# Mutations of an antibody Fv against a Streptomyces SH3 domain-containing protein

The target is an SH3 domain-containing protein from Streptomyces, or possibly one domain of it: MAVKYYPVAPGYRLNVRSGPSTQYPVVRVLSEGATVPVHCQKPGEWVTGPYGTTRIWDSIAPGQYVSDAYVRTGSDDYVAPRCA

The starting Fv, with its heavy and light chains each numbered sequentially, is: VH: QVQLVESGGGVVRPGRSLRLSCAASGFTFSSYAMNWVRQAPGKGLEWVAYIAYDGNVKYYRDSVKGRFTISRDDSKNTLYLQMNSLRTEDTAVYYCARGMLLYVGGNYGPRSMDVWGLGTTVTVSS VL: DIVMTQSPLSLSVTPGEPASISCRSSQSSGRKKPHRPLDWYLQKPGHSPQLLIYLVSNRFSGVPDRFSGSGSGTEYTLKISRVEAEDVGVYYCMQGSEPEATFGQGTKLEIK

Computed backbone of the complex, before any changes:
């Protein structure tokens, strides 16, 4: 099963959180120009970013989440399976 | 005082090269992304190029890709634009613009340009 | 690349009256996310551009509260509640959510 990679919004340094909210600790920081694998998506905190306001969060690795407001997926909807 | 001062403009024939410089002062240059924006006579603004704070990411408008190179020298607080194979449609005032450094929605961005230079004029004509 | 279309391209306003400028982003075929990071810039006659509004609706430092930005999807608006003589110039919207940033064509605001 092929996981799609998507670019992070141009000009942003993106914090990767341990859960689907800015209340979870930052576990790493993606530099500008990063692309991320979106393994699954789930709802979390509402975030306003360069791609709008959304509660969708993207799991890019085990225990690693970024807000979909910062990921250029080309859609306001889910583009990957829901996380378990 | 935060300042950006462009230089290196001039009159050249098509096919020639120019190098623009933008001297920055009054802020920590190495912390900020930088842009070039141009404006042809009597026309609107046109974004040209972007370089990330650490120089590892560069973006160009399609019409200048392969001909223009954006670069930075943080030890000299200077942004550059190397313009090769110039065409008449490159005639414009070229502005240096600082990318905003702001923490928004748990992340640093956006690409908004909060400080602008006065511009330097490039004329490409036969 | 994303095309930003401004309307009107020119307007003439009596001092003290409101003004409204719209900006529409093109939608890509292929189900791309709508643009959200929309800035507004003003270029006064003989001057460099200056930032007014960033990320749709945030006023930049020092910008009077008579300026406001709004919008969603592909439609965005800059409003000036009471136009003053110092507001003359050309207004540009810009998107920065794609690698290639793009400006609208500009809207010239004049005083009657």
């Amino acid at each position: 099963m092929a996981v799609k990679y998507y670019p992070v919004a141009p000009g942003y340094r993106l914090n990767v959180r341990s859960g689907p909210s800015t209340q979870y600790p930052v576990v790493r920081v993606l530099s500008e120009g990063a692309t991320v694998p979106v393994h699954c998506q789930k709802p979390g905190e509402w975030v306003t970013g360069p791609y709008g306001t959304t509660r969708i969060w993207d799991s890019i690795a085990p225990g690693q989440y970024v807000s979909d407001a910062y990921v250029r997926t080309g859609s306001d909807d889910y583009v990957a399976p829901r996380c378990a | 005082q935060v300042q950006l001062v462009e230089s290196g403009g001039g009159v050249v024939r098509p096919g020639r090269s120019l190098r623009l410089s933008c001297a920055a002062s009054g802020f920590t240059f190495s912390s900020y992304a930088m842009n070039w924006v141009r404006q042809a006579p009597g026309k609107g603004l046109e974004w040209v190029a972007y370089i990330a704070y650490d120089g590892n990411v560069k973006y160009y408008r399609d019409s200048v890709k392969g001909r223009f190179t954006i670069s930075r020298d943080d030890s000299k607080n200077t942004l550059y634009l190397q313009m090769n194979s110039l065409r008449t449609e490159d005639t414009a005032v070229y502005y240096c613009a600082r990318g905003m450094l702001l923490y928004v929605g748990g992340n640093y961005g956006p690409r908004s340009m909060d400080v602008w230079g006065l511009g330097t004029t490039v004329t490409v004509s036969s | 690349d994303i095309v930003m279309t401004q309307s009107p391209l020119s307007l003439s306003v009596t001092p003290g009256e409101p003004a409204s400028i719209s900006c529409r982003s093109s939608q890509s075929s292929g189900r791309k996310k709508p643009h959200r990071p929309l800035d507004w810039y003003l270029q006064k006659p003989g001057h460099s551009p200056q930032l007014l509004i960033y990320l749709v609706s945030n006023r930049f430092s020092g910008v009077p509260d008579r300026f406001s930005g709004s919008g969603s999807g592909t439609e965005y608006t800059l409003k000036i509640s009471r136009v003053e003589a110092e507001d003359v110039g050309v207004y540009y919207c810009m998107q920065g959510s794609e690698p290639e940033a793009t400006f609208g064509q500009g809207t010239k605001l004049e005083i009657k």

All structures and changes in binding described here are computed predictions, not laboratory measurements.

Round 1. Heavy L101D + heavy Y108W + light P37F alters a leucine that grazes target Arg13, a tyrosine whose backbone hydrogen-bonds to that of Arg13, and a proline resting on target Pro50. The variant is predicted to bind more weakly, and the starting design remains the parent sequence. No reliable complex emerges, so the contacts cannot show which mutation is responsible.

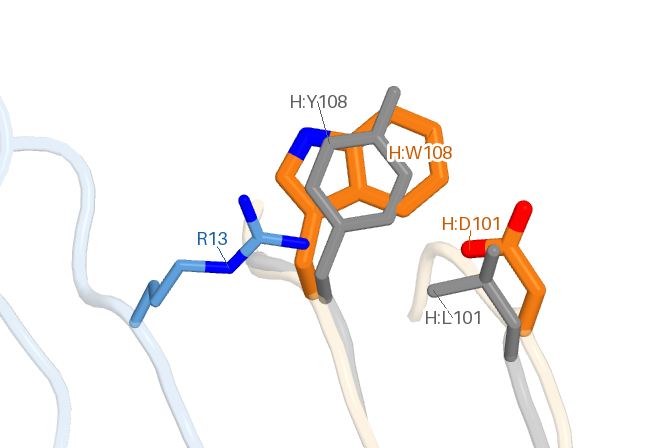
Heavy Y108W and L101D are shown near target Arg13, with old side chains in gray, new ones in orange and the target in blue. Here and below, any dashes link polar atoms that lie close in one sampled model; some don't hold up in repeat predictions, and the text doesn't count them.

Round 2. In heavy Y53W + heavy R111K + light R31K, the outgoing residues respectively lie against target Arg13, cover target Pro10 and Gly11, and skim target Gly74 and Ser75. Predicted binding is about the same, and the parent sequence stays. Both heavy-chain replacements keep their partners, as might be expected of similar side chains, and light Lys31 remains peripheral. Light Ser97 gains a backbone hydrogen bond to target Arg72, while heavy Tyr59 loses its packing with Pro10.

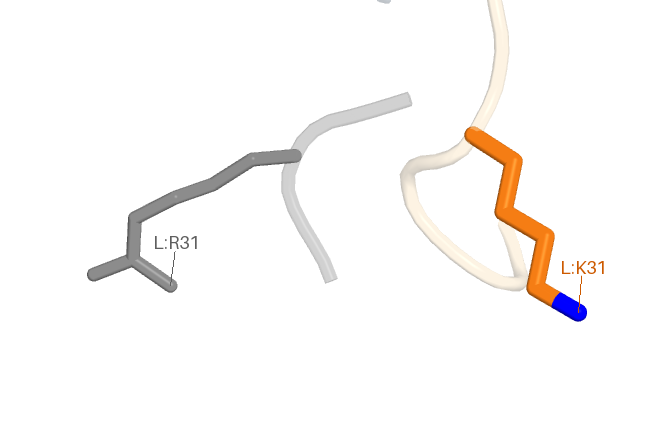
Light R31K is shown with the old binder laid onto the new pose and no target residue close enough to draw.

Round 3. Heavy A52S adds a hydroxyl to a CDR-H2 residue that only just reaches target Glu32. The prediction is essentially unchanged, and the mutation is not kept. The serine's contact is as slight as the alanine's, suggesting that either small residue fits.

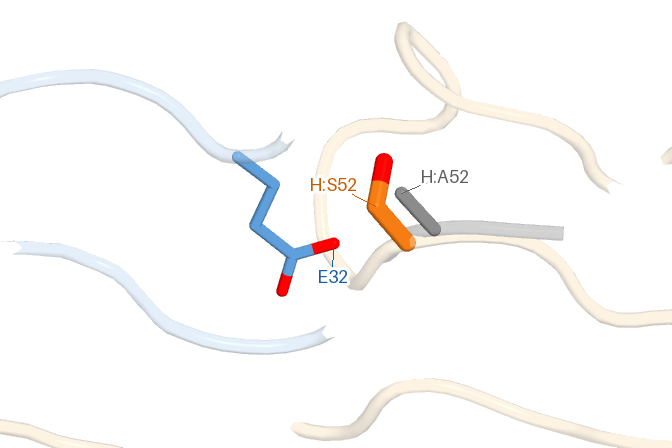
Heavy A52S is shown beside target Glu32.

Round 4. Light P99T replaces the CDR-L3 proline that sits against target Pro10. The result is a predicted loss, so the proline stays. The variant cannot be placed confidently on the target; one possibility is that the rigid proline ring helps to shape this loop.

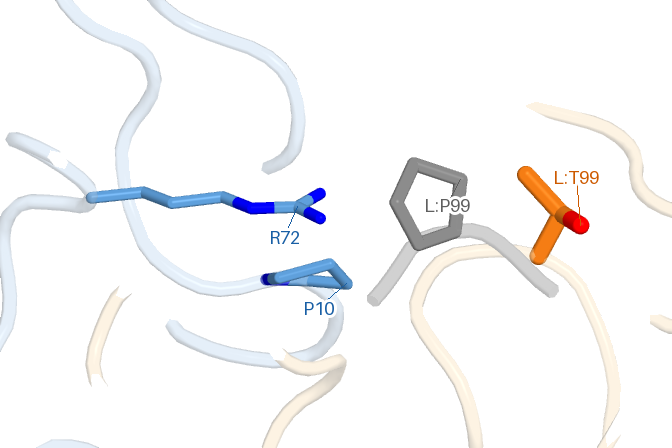
Light P99T is shown with target Pro10 and Arg72.

Round 5. Heavy Y108F removes the hydroxyl from the CDR-H3 tyrosine that pairs with the backbone of target Arg13. The variant is expected to bind about as well as the parent sequence, which is retained. Phenylalanine makes the same main-chain hydrogen bond, so the hydroxyl appears dispensable.

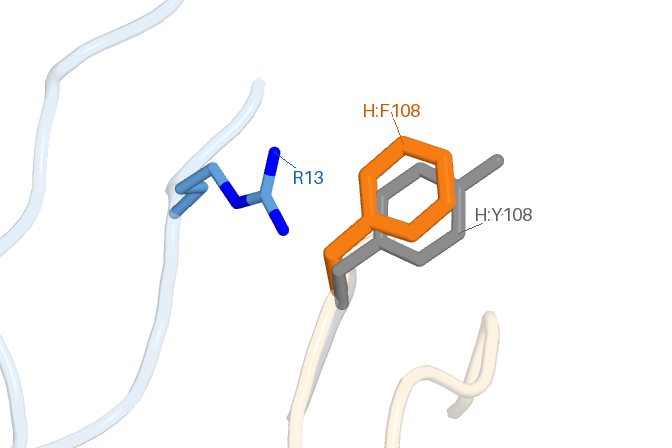
Heavy Y108F is shown next to target Arg13.

Round 6. Heavy A52S + light R36Y changes the alanine near target Glu32 and a CDR-L1 arginine that leans on target Pro50. This variant is predicted to bind more tightly and becomes the parent sequence. Both new residues touch those partners only lightly. Heavy Gly106 gains a backbone hydrogen bond to target Arg17, although heavy Arg111 loses its packing with target Gly11, as does light Pro99 with target Pro10. Since A52S alone is neutral, the gain probably comes from R36Y or from the pairing, perhaps through a small shift in how the loops sit.

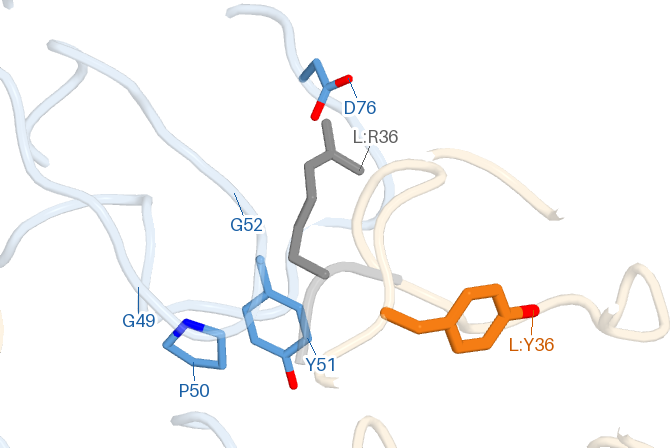
Light R36Y is shown with target Gly49, Pro50, Tyr51, Gly52 and Asp76.

Round 7. Light P37N puts a polar amide in place of the proline resting on target Pro50. A weaker binder is expected, and the mutation is set aside. The asparagine merely brushes target Tyr12 and Pro50, and light His35 loses its packing with target Tyr51. New contacts from heavy Tyr108 and Arg111 apparently fail to offset a looser CDR-L1 in this background.

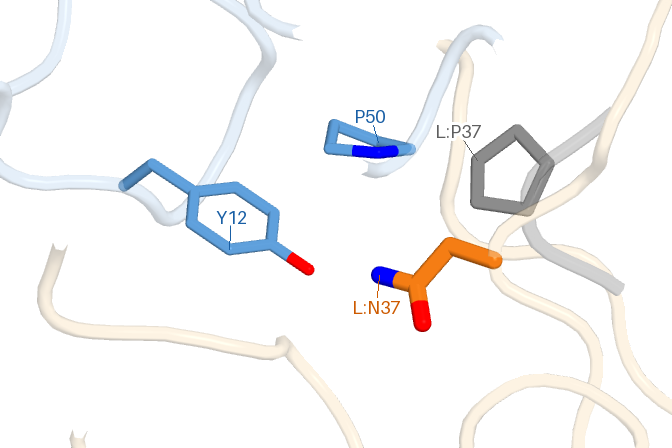
Light P37N is shown near target Tyr12 and Pro50.

Round 8. Heavy Y108W enlarges the aromatic residue whose main chain bonds to target Arg13. There is no appreciable predicted change, and the parent sequence stands. The bond persists with tryptophan, as with phenylalanine, presumably because it uses no side-chain atoms. Heavy Gly106 loses its bond to target Arg17 at no evident cost.

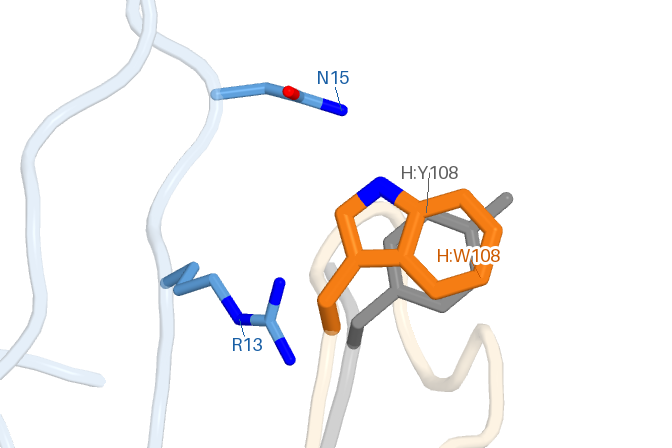
Heavy Y108W is shown with target Arg13 and Asn15.

Round 9. Heavy V104E + light K32G + light P99T affects a valine whose backbone bonds to target Tyr70, a lysine at the edge of target Gly74 and Ser75, and a proline now only skimming target Pro10 and Arg72. The predicted loss is large, and the variant is dropped. No dependable pose is available to explain it. P99T is unfavorable alone in round 4, but the new charge and the flexible glycine may also contribute.

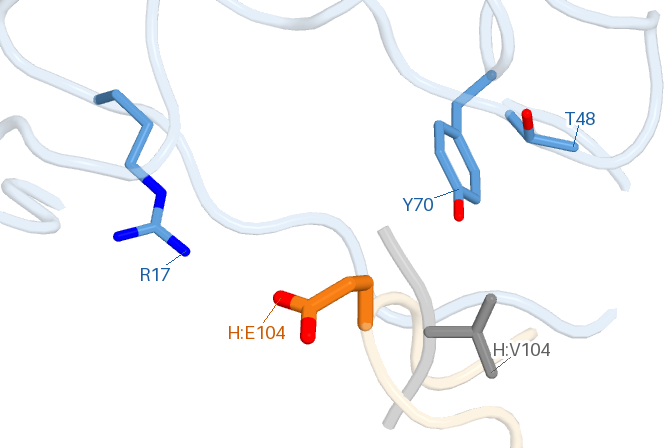
Heavy V104E is shown near target Arg17, Thr48 and Tyr70, with the variant laid onto the earlier design's pose.

Round 10. Heavy Y53K + light E98L replaces a tyrosine lying against target Arg13 and a glutamate in marginal contact with target Pro10 and Arg72. The pair is predicted to bind more weakly and is not carried forward. The leucine settles on Pro10, but the lysine brings a positive charge close to Arg13, which loses its hydrogen bond from heavy Ser31. Heavy Arg111 and light His35 also lose packing. Charge repulsion is a plausible cause, though neither mutation is tested alone.

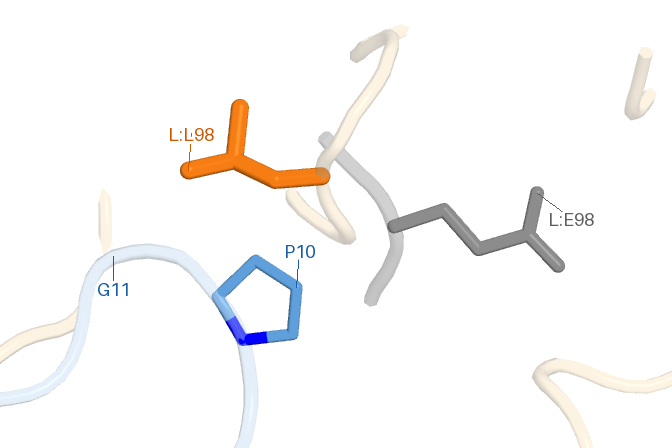
Light E98L is shown near target Pro10 and Gly11, with the old binder laid onto the new pose.

Round 11. Heavy N107Q + light P37N + light P99T lengthens an asparagine that nestles against target Leu14 and Tyr70 and bonds to the backbone of target Asn15. It also removes the prolines beside target Pro50 and Pro10. A much weaker binder is expected, so the parent sequence is kept. The pose is uncertain. Glutamine may be too long for the site, but each of the other mutations has already been unfavorable alone.

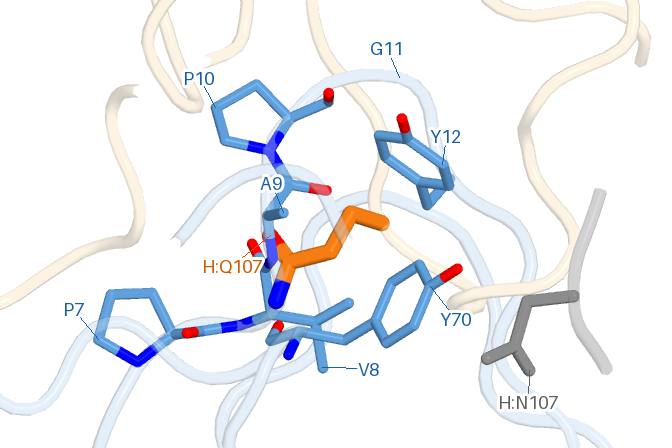
Heavy N107Q is shown with target Pro7 through Tyr12 and Tyr70, the variant being laid onto the earlier design's pose.

Round 12. Light H35S shrinks a histidine that lies across target Tyr51 and Gly52. This brings a predicted loss, and the histidine is retained. Serine makes only glancing contact with target Pro50, Tyr51 and Gly52, and the bond from heavy Gly106 to target Arg17 disappears. Because that bond is also lost in the neutral round 8, the missing ring is the likelier explanation.

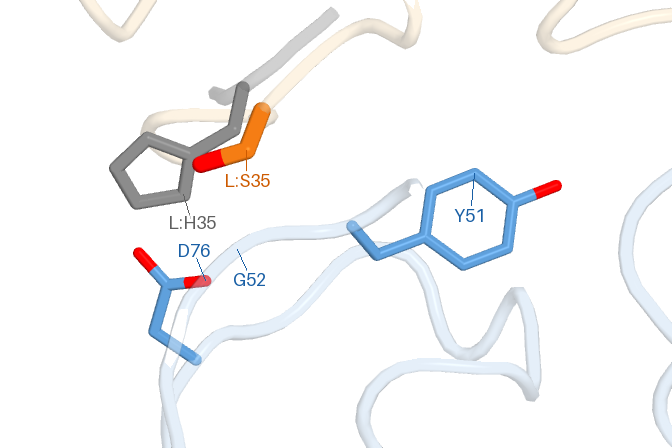
Light H35S is shown with target Tyr51, Gly52 and Asp76.

Round 13. Heavy G109F + light K32R + light L55F enlarges three lightly engaged residues: the glycine by target Gly11 and Tyr12, the lysine by target Gly74 and Ser75, and the leucine by target Tyr12 and Pro50. The variant is predicted to bind far more weakly and is discarded. Without a trustworthy pose the cause is unresolved, although a phenyl ring in place of glycine could crowd or distort CDR-H3.

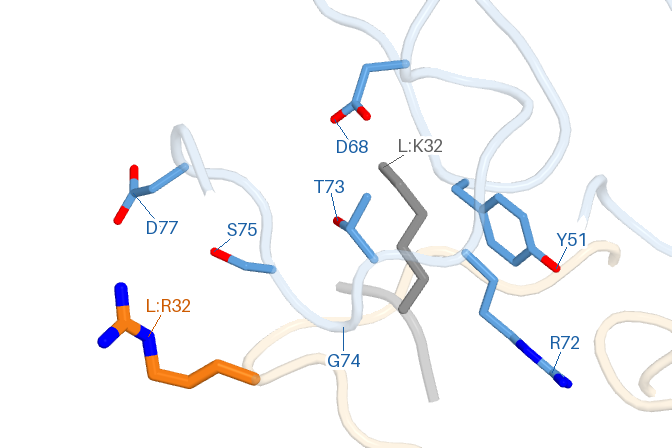
Light K32R is shown near target Tyr51, Asp68 and Arg72 through Ser75, with the variant laid onto the earlier design's pose.

Round 14. Heavy Y108W + light P37N + light S97V changes the tyrosine paired with target Arg13, the proline on target Pro50, and a serine whose backbone bonds to target Tyr51 and Arg72. The combination is expected to be a stronger binder, and all three mutations enter the parent sequence. The tryptophan keeps the backbone bond, the asparagine contacts Pro50 and hydrogen-bonds to target Tyr12, and the valine presses against Tyr51. Light Tyr36 now rests on target Thr48 and Gly49, and heavy Arg111 regains target Gly11. Alone, Y108W is neutral and P37N unfavorable, so the valine's nonpolar contact may help seat the light chain where asparagine becomes useful. S97V is not isolated, however, and the credit belongs to the combination.

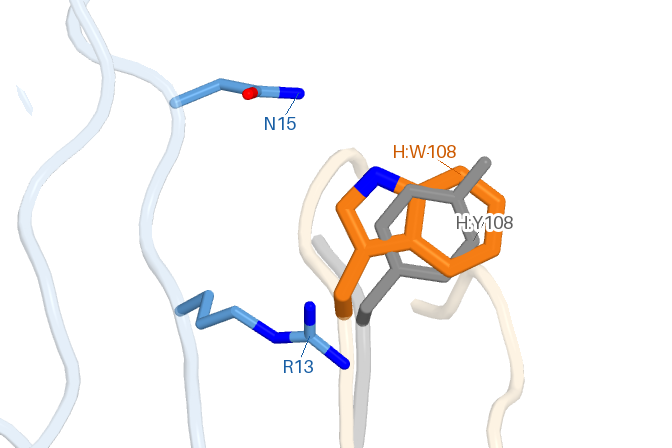
Heavy Y108W is shown alongside target Arg13 and Asn15.

Round 15. Heavy S31K replaces a CDR-H1 serine that hydrogen-bonds through its backbone to target Arg13. Predicted binding holds level, and the parent sequence is unchanged. Lysine makes the same bond, which suggests that the side chain matters little here.

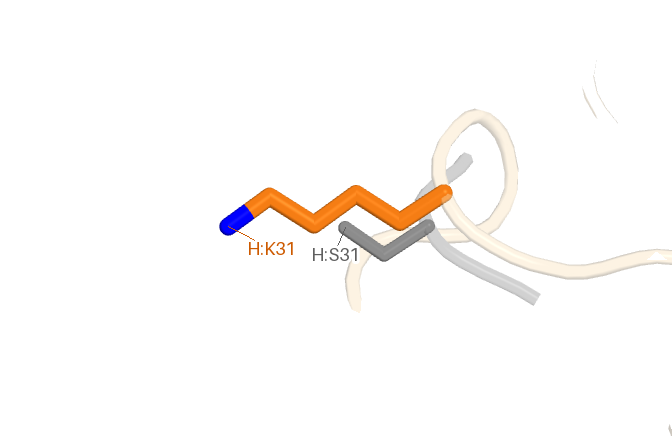
Heavy S31K is shown with no target residue near enough to draw.

Round 16. Heavy P110S exchanges the CDR-H3 proline that sits against target Tyr12. A large predicted gain follows, making this variant the parent sequence. The serine forms a backbone-to-backbone hydrogen bond with target Gly11. Meanwhile light Lys32 gains packing with target Tyr51, together with a salt bridge to target Asp68 and a bond to its backbone, while light Tyr36 gives up a backbone bond to target Pro50. Proline lacks an amide hydrogen and restricts the main chain, so serine probably lets the loop pair with the target and the whole Fv settle more closely.

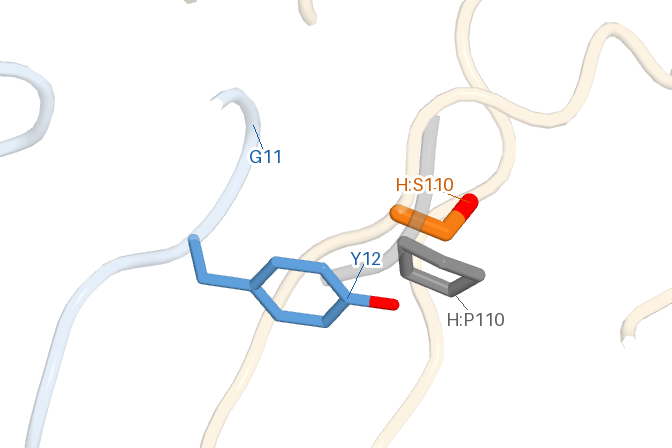
Heavy P110S is shown with target Gly11 and Tyr12.

Round 17. Heavy S110L + light K32L replaces the serine bonded to target Gly11 and the lysine salt-bridged to target Asp68. That lysine also bonds to the backbones of target Asp68 and Val71 and lies along target Tyr51 and Gly74 through Asp76. The variant is predicted to bind more weakly and is not adopted. Heavy Leu110 contacts target Tyr12 without the Gly11 bond, so simply avoiding proline seems insufficient to form it. Light Leu32, being uncharged, cannot make the salt bridge and has only a backbone bond to Asp76. Either change could explain the loss.

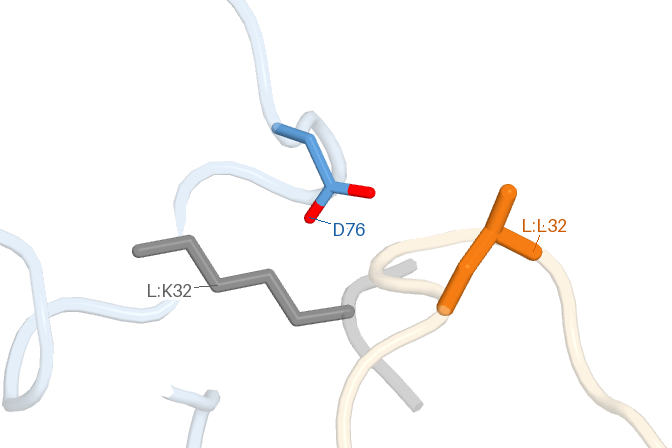
Light K32L is shown beside target Asp76, with the old binder laid onto the new pose.

Round 18. Heavy Y53F takes the hydroxyl off the tyrosine lying against target Arg13. Neither gain nor loss is predicted, and tyrosine is kept. Phenylalanine maintains the contact, as tryptophan does in round 2, so the aromatic ring is probably what suits the arginine.

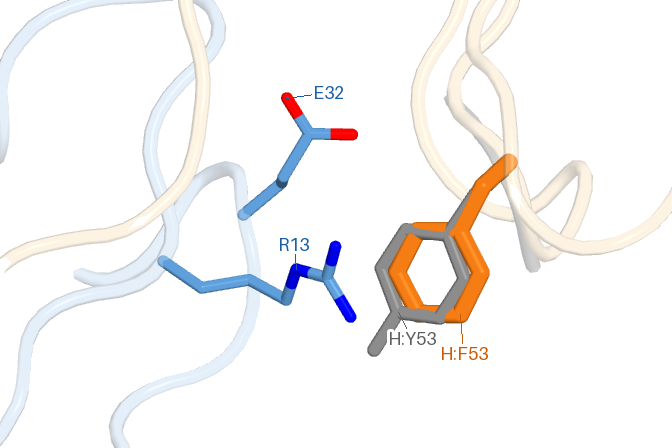
Heavy Y53F is shown with target Arg13 and Glu32.

The best design overall is that of round 16, carrying heavy A52S + Y108W + P110S and light R36Y + P37N + S97V. Its interface is modelled with confidence, and it is predicted to bind far more tightly than the starting Fv. Its sequence is: VH: QVQLVESGGGVVRPGRSLRLSCAASGFTFSSYAMNWVRQAPGKGLEWVAYISYDGNVKYYRDSVKGRFTISRDDSKNTLYLQMNSLRTEDTAVYYCARGMLLYVGGNWGSRSMDVWGLGTTVTVSS VL: DIVMTQSPLSLSVTPGEPASISCRSSQSSGRKKPHYNLDWYLQKPGHSPQLLIYLVSNRFSGVPDRFSGSGSGTEYTLKISRVEAEDVGVYYCMQGVEPEATFGQGTKLEIK

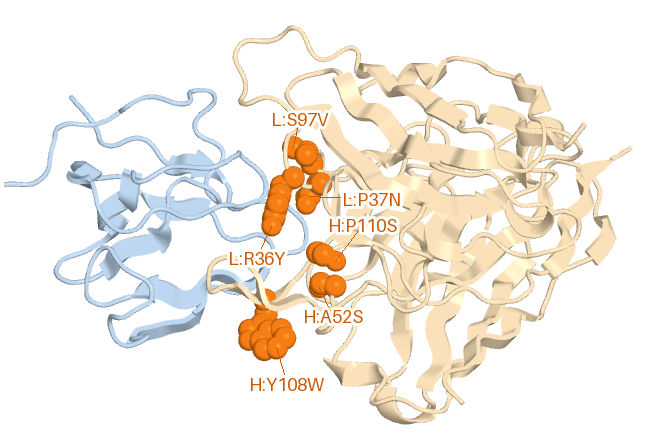
The whole final complex is shown with the target in pale blue, the binder in pale orange and the side chains that differ from the start as orange spheres.

Against this target, the predictions favor a heavy CDR-H3 that binds largely through its backbone, with Val104, Gly106, Trp108 and Ser110 bonding to target Tyr70, Asn15, Arg17, Arg13 and Gly11. Heavy position 110 does best with the small serine, whereas heavy 108 accepts any of the three aromatics tried. Heavy Asn107 fits against target Leu14 and Tyr70, and a long basic residue at heavy 111 covers target Pro10 and Gly11. In CDR-H2, an aromatic at heavy 53 suits target Arg13, while heavy Tyr50 bonds to target Glu32.

On the light chain, the predictions favor lysine at 32 to reach target Asp68, and rings at 35 and 36 along the target loop from Thr48 to Gly52. They also favor proline at light 99, next to the salt bridge between light Glu98 and target Arg72. Asparagine at light 37 is favored only in the company of light Val97 and heavy Trp108. The choices to avoid are proline at heavy 110, serine at light 35 and threonine at light 99. On the weaker evidence of combined mutations, the predictions also disfavor a positive charge at heavy 53, acidic residues at heavy 101 or 104, and added bulk at heavy 107, 109 or 110.